Scientist: The target is a rhodanese-like domain-containing protein from Sporocytophaga, and its sequence is: MKLYLLFAFCLLTTTLFAQQPSPSGNANQDYKKLVQQLKKGEVYLIDVRTPEEYNEGNLEYSQNIDYKGGNFNDNLNKLDKKKPVYVYCRSGNRSGKSLDSLKALGFSKYYNIGGFENLKAEGMPVKKQ
The starting binder, a nanobody numbered straight along its chain, is: QVKLQQSGGGLVQPGGSLRLSCAASESKSHYIGQGWYRQAPGNQRELVATIFNDDDIAYADSVKGRFTISRDNAKNTVYLQMNNLEPGDTAVYYCNLLSRISDFNYEDYWGQGTQVTVSS

Here is the predicted structure of the unmutated complex.
Amino acid sequence: MKLYLLFAFCLLTTTLFAQQPSPSGNANQDYKKLVQQLKKGEVYLIDVRTPEEYNEGNLEYSQNIDYKGGNFNDNLNKLDKKKPVYVYCRSGNRSGKSLDSLKALGFSKYYNIGGFENLKAEGMPVKKQ
Amino acid sequence: QVKLQQSGGGLVQPGGSLRLSCAASESKSHYIGQGWYRQAPGNQRELVATIFNDDDIAYADSVKGRFTISRDNAKNTVYLQMNNLEPGDTAVYYCNLLSRISDFNYEDYWGQGTQVTVSS
């Protein structure tokens, strides 16, 4: 009886880790694999910067959902919660804060992959600069 | 350490209404949000509605326009008003409170569950 209650609590944490080697919150990046999954539509890449920042240059295959926009949580909530979500911003700060929303909205696989310039420098494909 | 006490629920005919309550044992400014999930037999638990600490609200598409989440901070209680209930709303409803332990670690608190049954 008590073990099932502990299992329910532990199962929530276990299911968060069971399907990907990367931990929630901070991902070890395999950018080649990520790009292949993005090309196949198997995962989301979300740019939480402002539309102005996004339009000046963004990662290929990304969608813009502005963290500072008035509809941030509602826009996230429209995403398919069965798909992993990779989040980036300018420096990693807004994308880190976005994990609270993803967790509260019931996503099980979500990752902060940091800032745009670092991701570009590490070889993620970029769309228009 | 936070305890969530649920009340409400029960049997109702299609088109009826129910109100769920979820009282937390302490007020929490460090909590991220509070809401409801539901689970029908054989299905995964799914989000119904969440109200965040900043009063932003998210609803599952299937309940928009029929369900309303609200908060009474004086009573540390979150409510779910469920109108125009359908048989597809039949499930065990669990309230959830999410807190941050550290920058990337979270703890979920769950209520005991409340059965909602919608049948003709």
Every structure and every binding effect we discuss is a computer prediction, and nothing here has been measured. The first candidate carries I32L, a swap between two greasy side chains of equal size in CDR1, the first of the binder's three variable loops. How does it fare?

Colleague: It ranks worse than the starting design, which therefore stays the best design so far. The binder's I32 rests against the target's D100, and L32 still does. The modelled pose shifts, though, and the binder's D56 no longer sits against the target's N73. Leucine branches at a different point from isoleucine, so my inference is that shape matters here as well as greasiness.

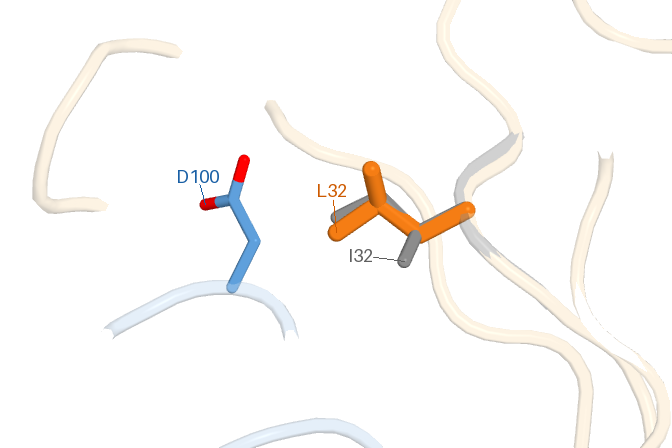
I32L, with the old binder laid onto the new pose: old side chain gray, new one orange, and the target's D100 blue. Here and below, any dashes link polar atoms that lie close in one sampled model; the discussion ignores those that don't recur across predictions.

Scientist: The next candidate changes the same residue much more drastically: I32R puts a long, positively charged side chain in place of the isoleucine. Does the nearby acid, D100, welcome it?

Colleague: I32R is predicted to weaken binding by a large margin, and the best design so far is unchanged. The original I32 lies against the target's D100, whereas with R32 the prediction no longer settles on a trustworthy pose, so there are no new contacts to interpret. Opposite charges might have suggested a gain. The likelier reading is that a long, charged chain doesn't suit a spot filled by a compact, greasy one.

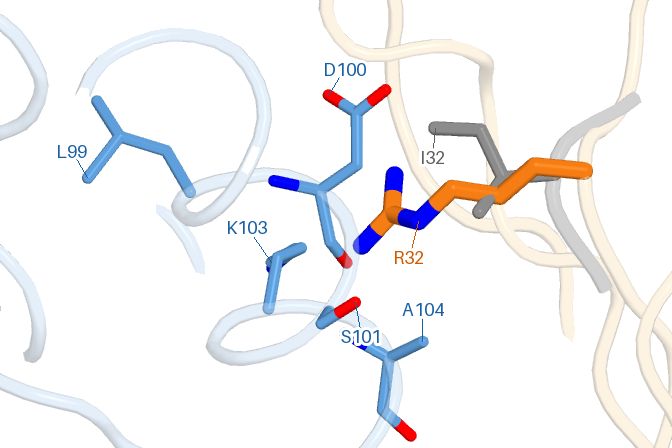
I32R, with the variant laid onto the earlier design's pose, near the target's L99, D100, S101, K103 and A104.

Scientist: Now to CDR2, the second variable loop. A58V replaces a very small side chain with a somewhat larger greasy one. What happens?

Colleague: This candidate ranks better and becomes the best design so far. A58 touches only the target's N77, while V58 reaches N73, N77 and L105. There is a small cost, since the binder's D56 loses its packing against N73. The extra greasy surface, some of it now against L105, probably accounts for the gain.

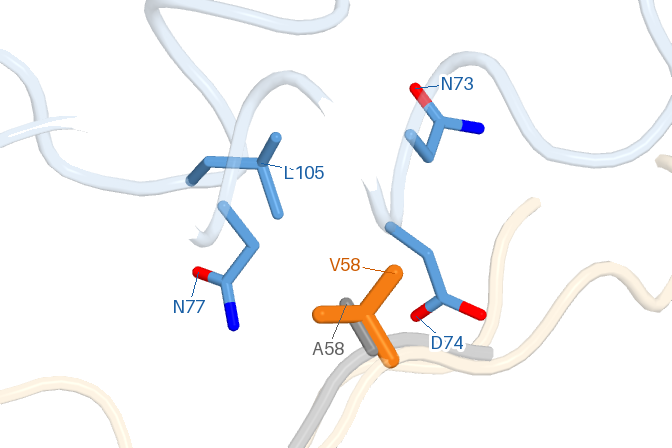
A58V beside the target's N73, D74, N77 and L105.

Scientist: With V58 kept, the next candidate stays in CDR2 and makes the swap F52Y. That retains the aromatic ring and adds a single hydroxyl group. Is it tolerated?

Colleague: No, the modelled interface deteriorates badly, and the design with V58 remains the best so far. F52 sits against the target's N73, A104 and L105. With Y52, no pose can be trusted. The ring itself is nearly the same, so the inference falls on the added polar group, which may be poorly placed beside greasy A104 and L105.

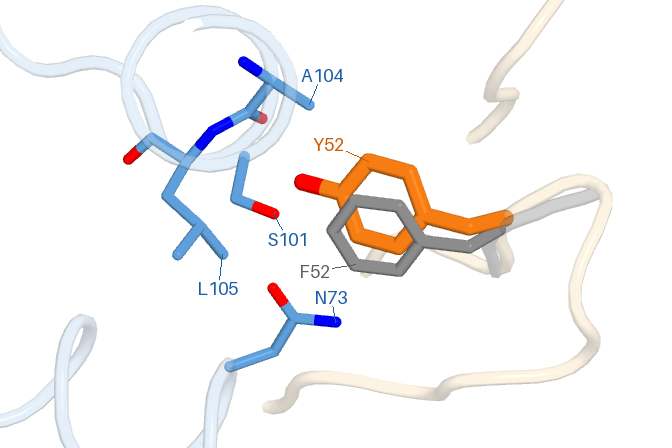
F52Y, with the variant laid onto the earlier design's pose, near the target's N73, S101, A104 and L105.

Scientist: The next swap is in CDR3, the third variable loop. D103E keeps the negative charge and lengthens the side chain slightly. Does that matter?

Colleague: It ranks about level with the best design so far, so it isn't carried forward. Neither D103 nor E103 holds a steady contact with the target in these models. A swap that meets nothing before or after would be expected to change little.

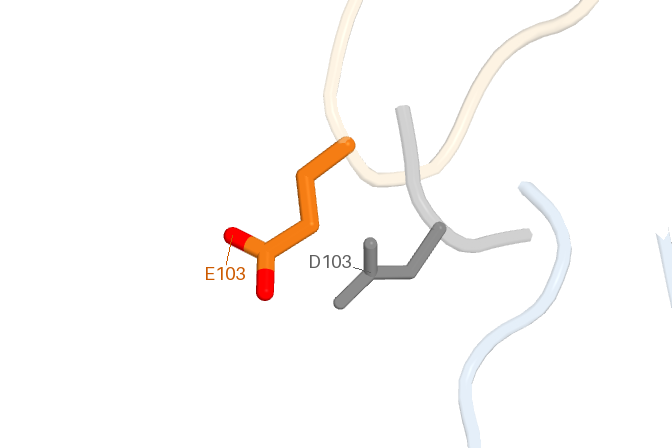
D103E, with no target residue close enough to be drawn.

Scientist: The next candidate makes three swaps at once, F52W+D56E+R100G. The first two are in CDR2 and the third is in CDR3. How does the set do?

Colleague: It ranks far worse, and the best design so far stands. Beforehand, F52 packs against the target's N73, A104 and L105, D56 hydrogen-bonds to N73, and R100 forms a salt bridge with D100. The triple variant gives no reliable pose, so none of the replacements can be assigned contacts. Glycine has no side chain with which to keep that salt bridge, which may contribute, but the swaps came together and the blame can't be divided.

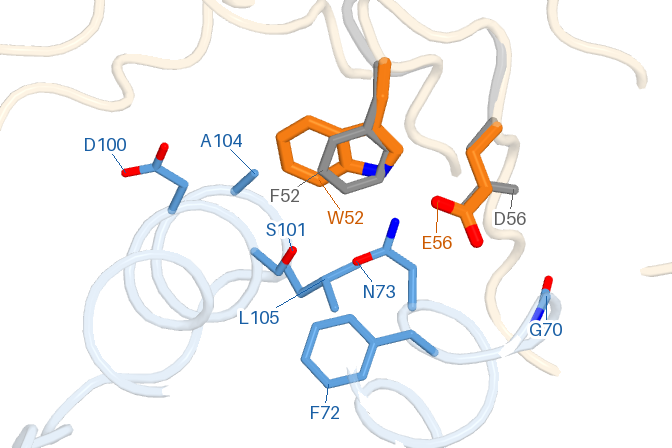
F52W and D56E, with the variant laid onto the earlier design's pose, near the target's G70, F72, N73, D100, S101, A104 and L105.

Scientist: Another triple follows: D54N+I57T+F104G. Two swaps are in CDR2, and the third strips a large aromatic side chain from CDR3. What do the predictions say?

Colleague: The set is predicted to strengthen binding, and it becomes the best design so far. The contacts offer little explanation. Residue 54 has no steady contact either way, and residue 57 makes only a slight touch with the target's D74, as isoleucine or as threonine. F104 packs against L99 in the starting design but has no steady contact in the design being changed here, and G104 just brushes L99. At least F104 had little left to lose. Which swap helps remains open.

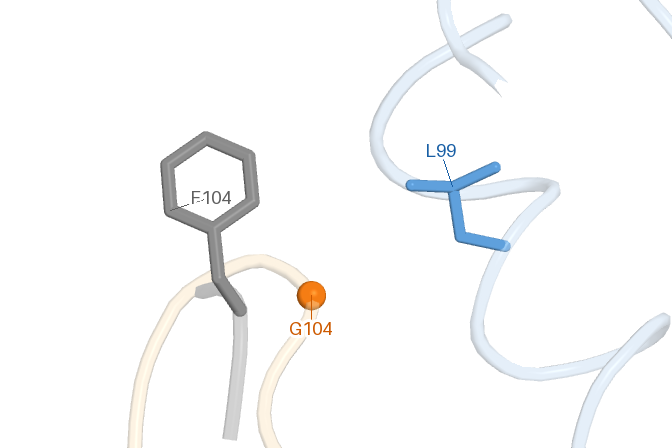
F104G beside the target's L99.

Scientist: With those three kept, the next candidate returns to CDR1 with I32V, which trims the side chain by one carbon. Is the position as fussy as before?

Colleague: Not this time: the candidate ranks about the same, and I32 is retained. Both I32 and V32 sit against the target's D100. Valine and isoleucine branch at the same point, unlike leucine, which may be why this swap is tolerated.

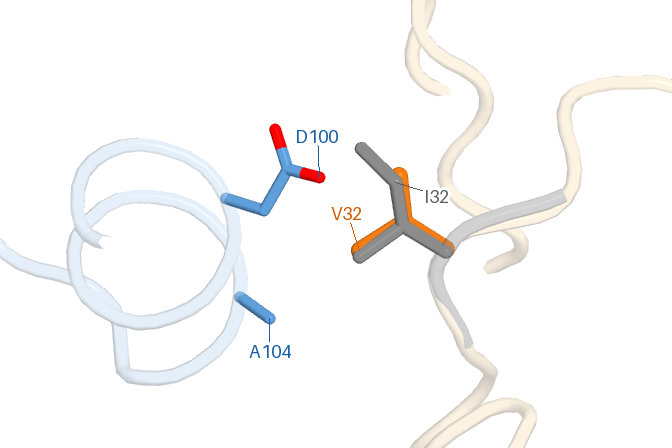
I32V, with the old binder laid onto the new pose, near the target's D100 and A104.

Scientist: D103E comes up again, now in a design that also has N54, T57 and G104. Does the new background alter the answer?

Colleague: It does. The modelled interface improves, and E103 is carried into the best design so far. D103 still has no steady contact, but E103 now packs against the target's G96 and L99 and hydrogen-bonds to N112. The longer acid can apparently reach a polar partner here that it missed in the earlier background. G104 is right next door and could be involved, though no candidate tests that separately.

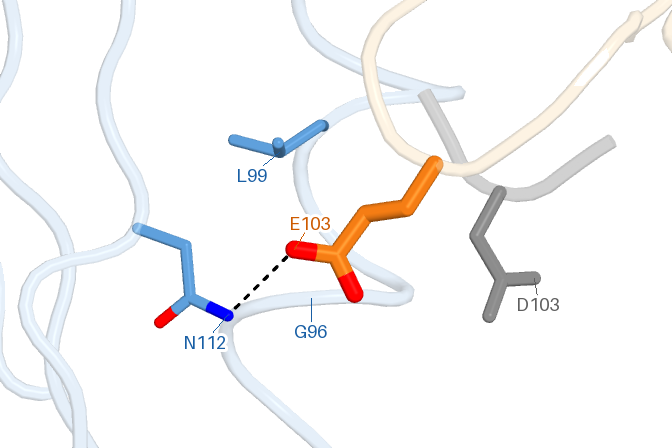
D103E beside the target's G96, L99 and N112.

Scientist: The next candidate has four swaps, K28I+G33A+T50P+R100K. The first two are in CDR1, the third is in CDR2 and the fourth is in CDR3. Where does it land?

Colleague: It ranks better, so all four swaps join the best design so far. Position 28 has no steady contact before or after. A33 gains a faint touch on the target's A104. T50 gives up a hydrogen bond to the backbone of A104, and P50 offers only light contact with A104 and L105. K100 keeps the salt bridge that R100 makes with D100, and also packs against that residue. Lysine preserves the positive charge, which fits the acid opposite, but the gain belongs to the group and can't be pinned on one swap.

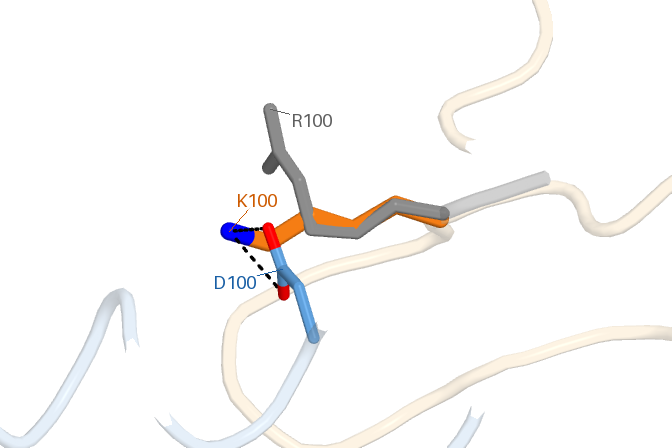
R100K beside the target's D100.

Scientist: Next, F52A cuts the CDR2 phenylalanine back to a single methyl group. How much does the ring matter?

Colleague: Removing it ranks worse, so F52 stays in the best design so far. The phenylalanine lies against the target's N73, S101, A104 and L105, and A52 makes no steady contact at all. Alanine is probably just too small to fill the space the ring occupies.

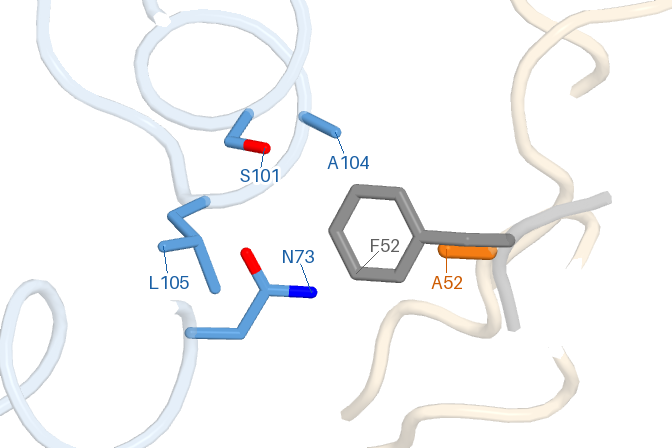
F52A beside the target's N73, S101, A104 and L105.

Scientist: Back to CDR3, where E103T replaces the acid with a shorter, uncharged side chain that can still hydrogen-bond. Is that enough?

Colleague: It's predicted to weaken binding, and E103 is retained. E103 packs against the target's G96 and hydrogen-bonds to N112. T103 keeps only a slight touch on G96 and loses the bond to N112, while the binder's F52 also loses its contact with S101. Threonine's shorter reach is the likely reason.

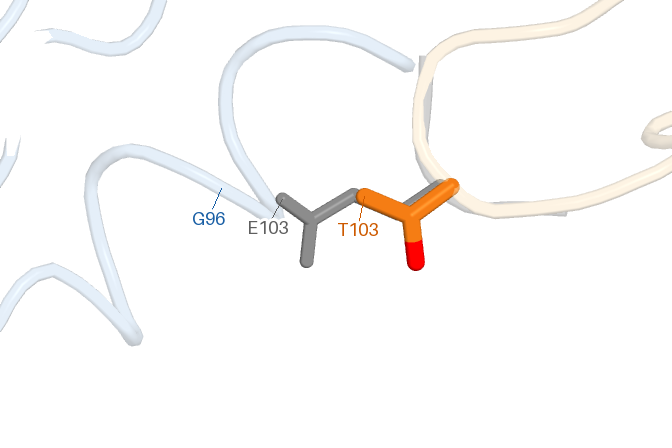
E103T, with the old binder laid onto the new pose, beside the target's G96.

Scientist: Also in CDR3, Y106F removes a hydroxyl and leaves the ring. What does losing that polar group cost?

Colleague: Very little: the two rank about the same, and Y106 stays in the best design so far. Y106 hydrogen-bonds to D100 and to the backbone of L99 and D100 on the target, while its ring packs against D100, K103 and Y110. F106 loses the hydrogen bonds but still packs against those three, and against L99 too. The inference is that the ring does most of the work here.

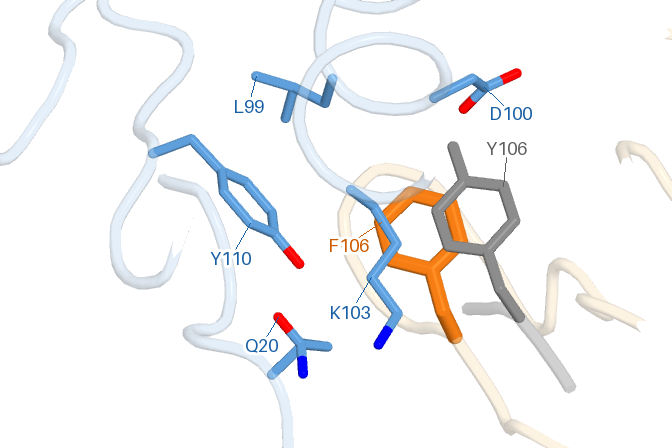
Y106F near the target's Q20, L99, D100, K103 and Y110.

Scientist: The next candidate combines F52Q+Y59N+E103Y. The first two swaps are in CDR2 and the third is in CDR3. Can new polar contacts replace the phenylalanine?

Colleague: The candidate ranks far worse, despite gaining several contacts, and the best design so far is unchanged. Q52 hydrogen-bonds to the target's N73 and S101 and still packs against S101 and A104, but it loses F52's contact with L105. Y59 only grazes N77, whereas N59 forms a hydrogen bond to it through its own backbone. Y103 keeps E103's packing on G96 and its bond to N112, and adds L99. Losing the greasy ring at 52 is a plausible cause, though this set can't isolate it.

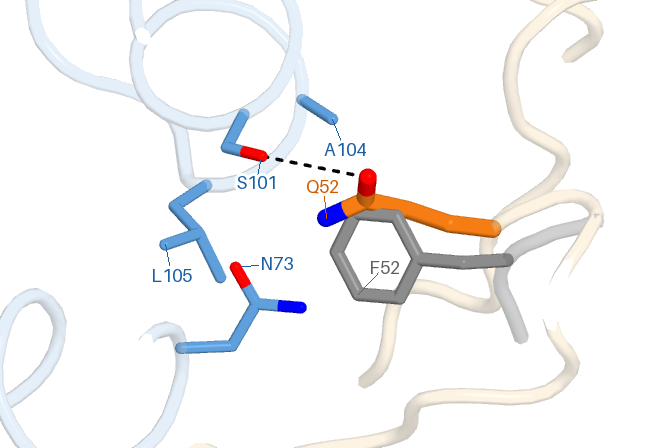
F52Q beside the target's N73, S101, A104 and L105.

Scientist: Another triple: P50W+L98M+E103H. It puts a bulky aromatic in CDR2 and changes two side chains in CDR3. What is the verdict?

Colleague: The modelled interface deteriorates sharply, and none of the three is kept. P50 lightly touches the target's A104 and L105; W50 packs against A104 and hydrogen-bonds to its backbone. M98 keeps L98's contacts with K103 and A104. H103 merely skims G96 and L99, without E103's bond to N112. Elsewhere, D56 and K64 gain contacts with N73 and D74, while L47 loses L105 and Y106 loses Y110. Tryptophan's bulk may disturb its surroundings, but the swaps weren't separated.

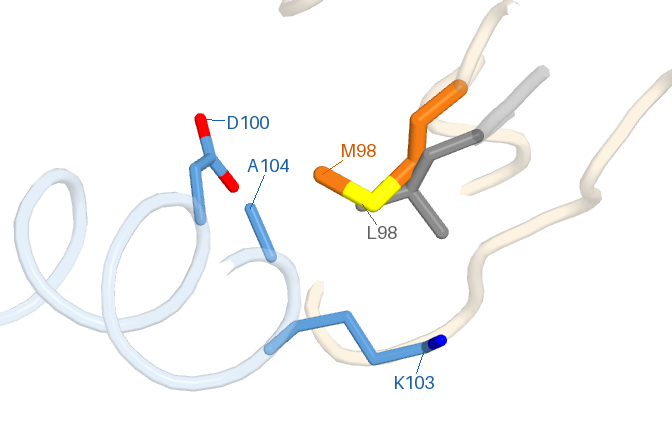
L98M beside the target's D100, K103 and A104.

Scientist: And V58I, which adds one more carbon at the CDR2 position where valine replaced alanine?

Colleague: It ranks about the same, so V58 stays. Valine already packs against the target's N73, N77 and L105, and I58 keeps those and adds D74. The extra carbon brings no clear predicted benefit, perhaps because valine already covers most of the available surface.

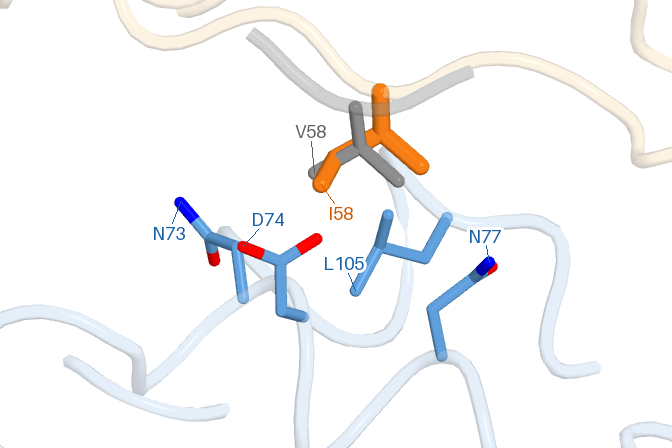
V58I beside the target's N73, D74, N77 and L105.

Scientist: Which design finishes as the overall best, then?

Colleague: The one that took on K28I+G33A+T50P+R100K, on top of A58V, D54N+I57T+F104G and D103E. It ranks far better than the starting design, with a confident predicted interface. Its sequence is: QVKLQQSGGGLVQPGGSLRLSCAASESISHYIAQGWYRQAPGNQRELVAPIFNNDDTVYADSVKGRFTISRDNAKNTVYLQMNNLEPGDTAVYYCNLLSKISEGNYEDYWGQGTQVTVSS

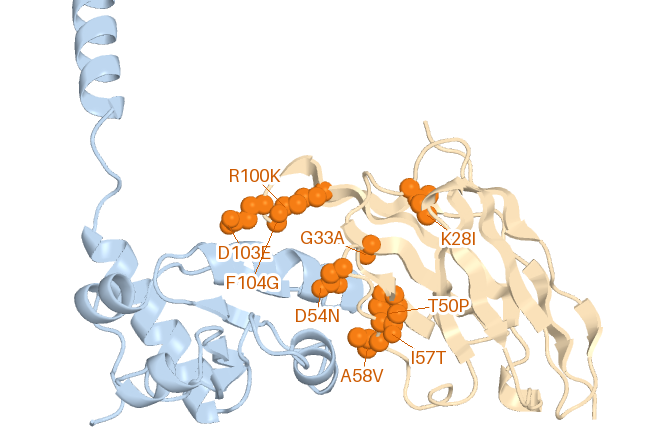
The whole final complex, with the target pale blue, the binder pale orange, and the side chains that differ from the start shown as orange spheres.

Scientist: What do the predictions say this target wants from a binder?

Colleague: They favor a greasy core with charged and polar contacts around it. At 52, keep phenylalanine against N73, S101, A104 and L105: alanine ranks worse and tyrosine far worse, while tryptophan and glutamine appear only in failed sets. At 58, choose valine or isoleucine over alanine. At 32, a compact side chain branched like isoleucine or valine suits D100; leucine ranks worse, and arginine far worse.

Scientist: And the polar and charged positions?

Colleague: At 100, a positive charge suits D100. Both arginine and lysine make the salt bridge, but no candidate compares them alone. At 103, glutamate is favored for reaching N112, though its benefit depends on the background, and threonine falls short. At 106, keep an aromatic ring; the hydroxyl seems optional. L98 against K103 and A104, D56 with N73, and D108 in its salt bridge with K103 all belong to the final interface, but none is tested alone. Proline at 50 and glycine at 104 arrived in successful groups, so their own value is unsettled.

Scientist: What should a designer avoid?

Colleague: Avoid charge at 32, and added polarity or lost bulk at 52. Be wary, too, of counting contacts: the set with glutamine at 52 gains hydrogen bonds and still ranks far worse.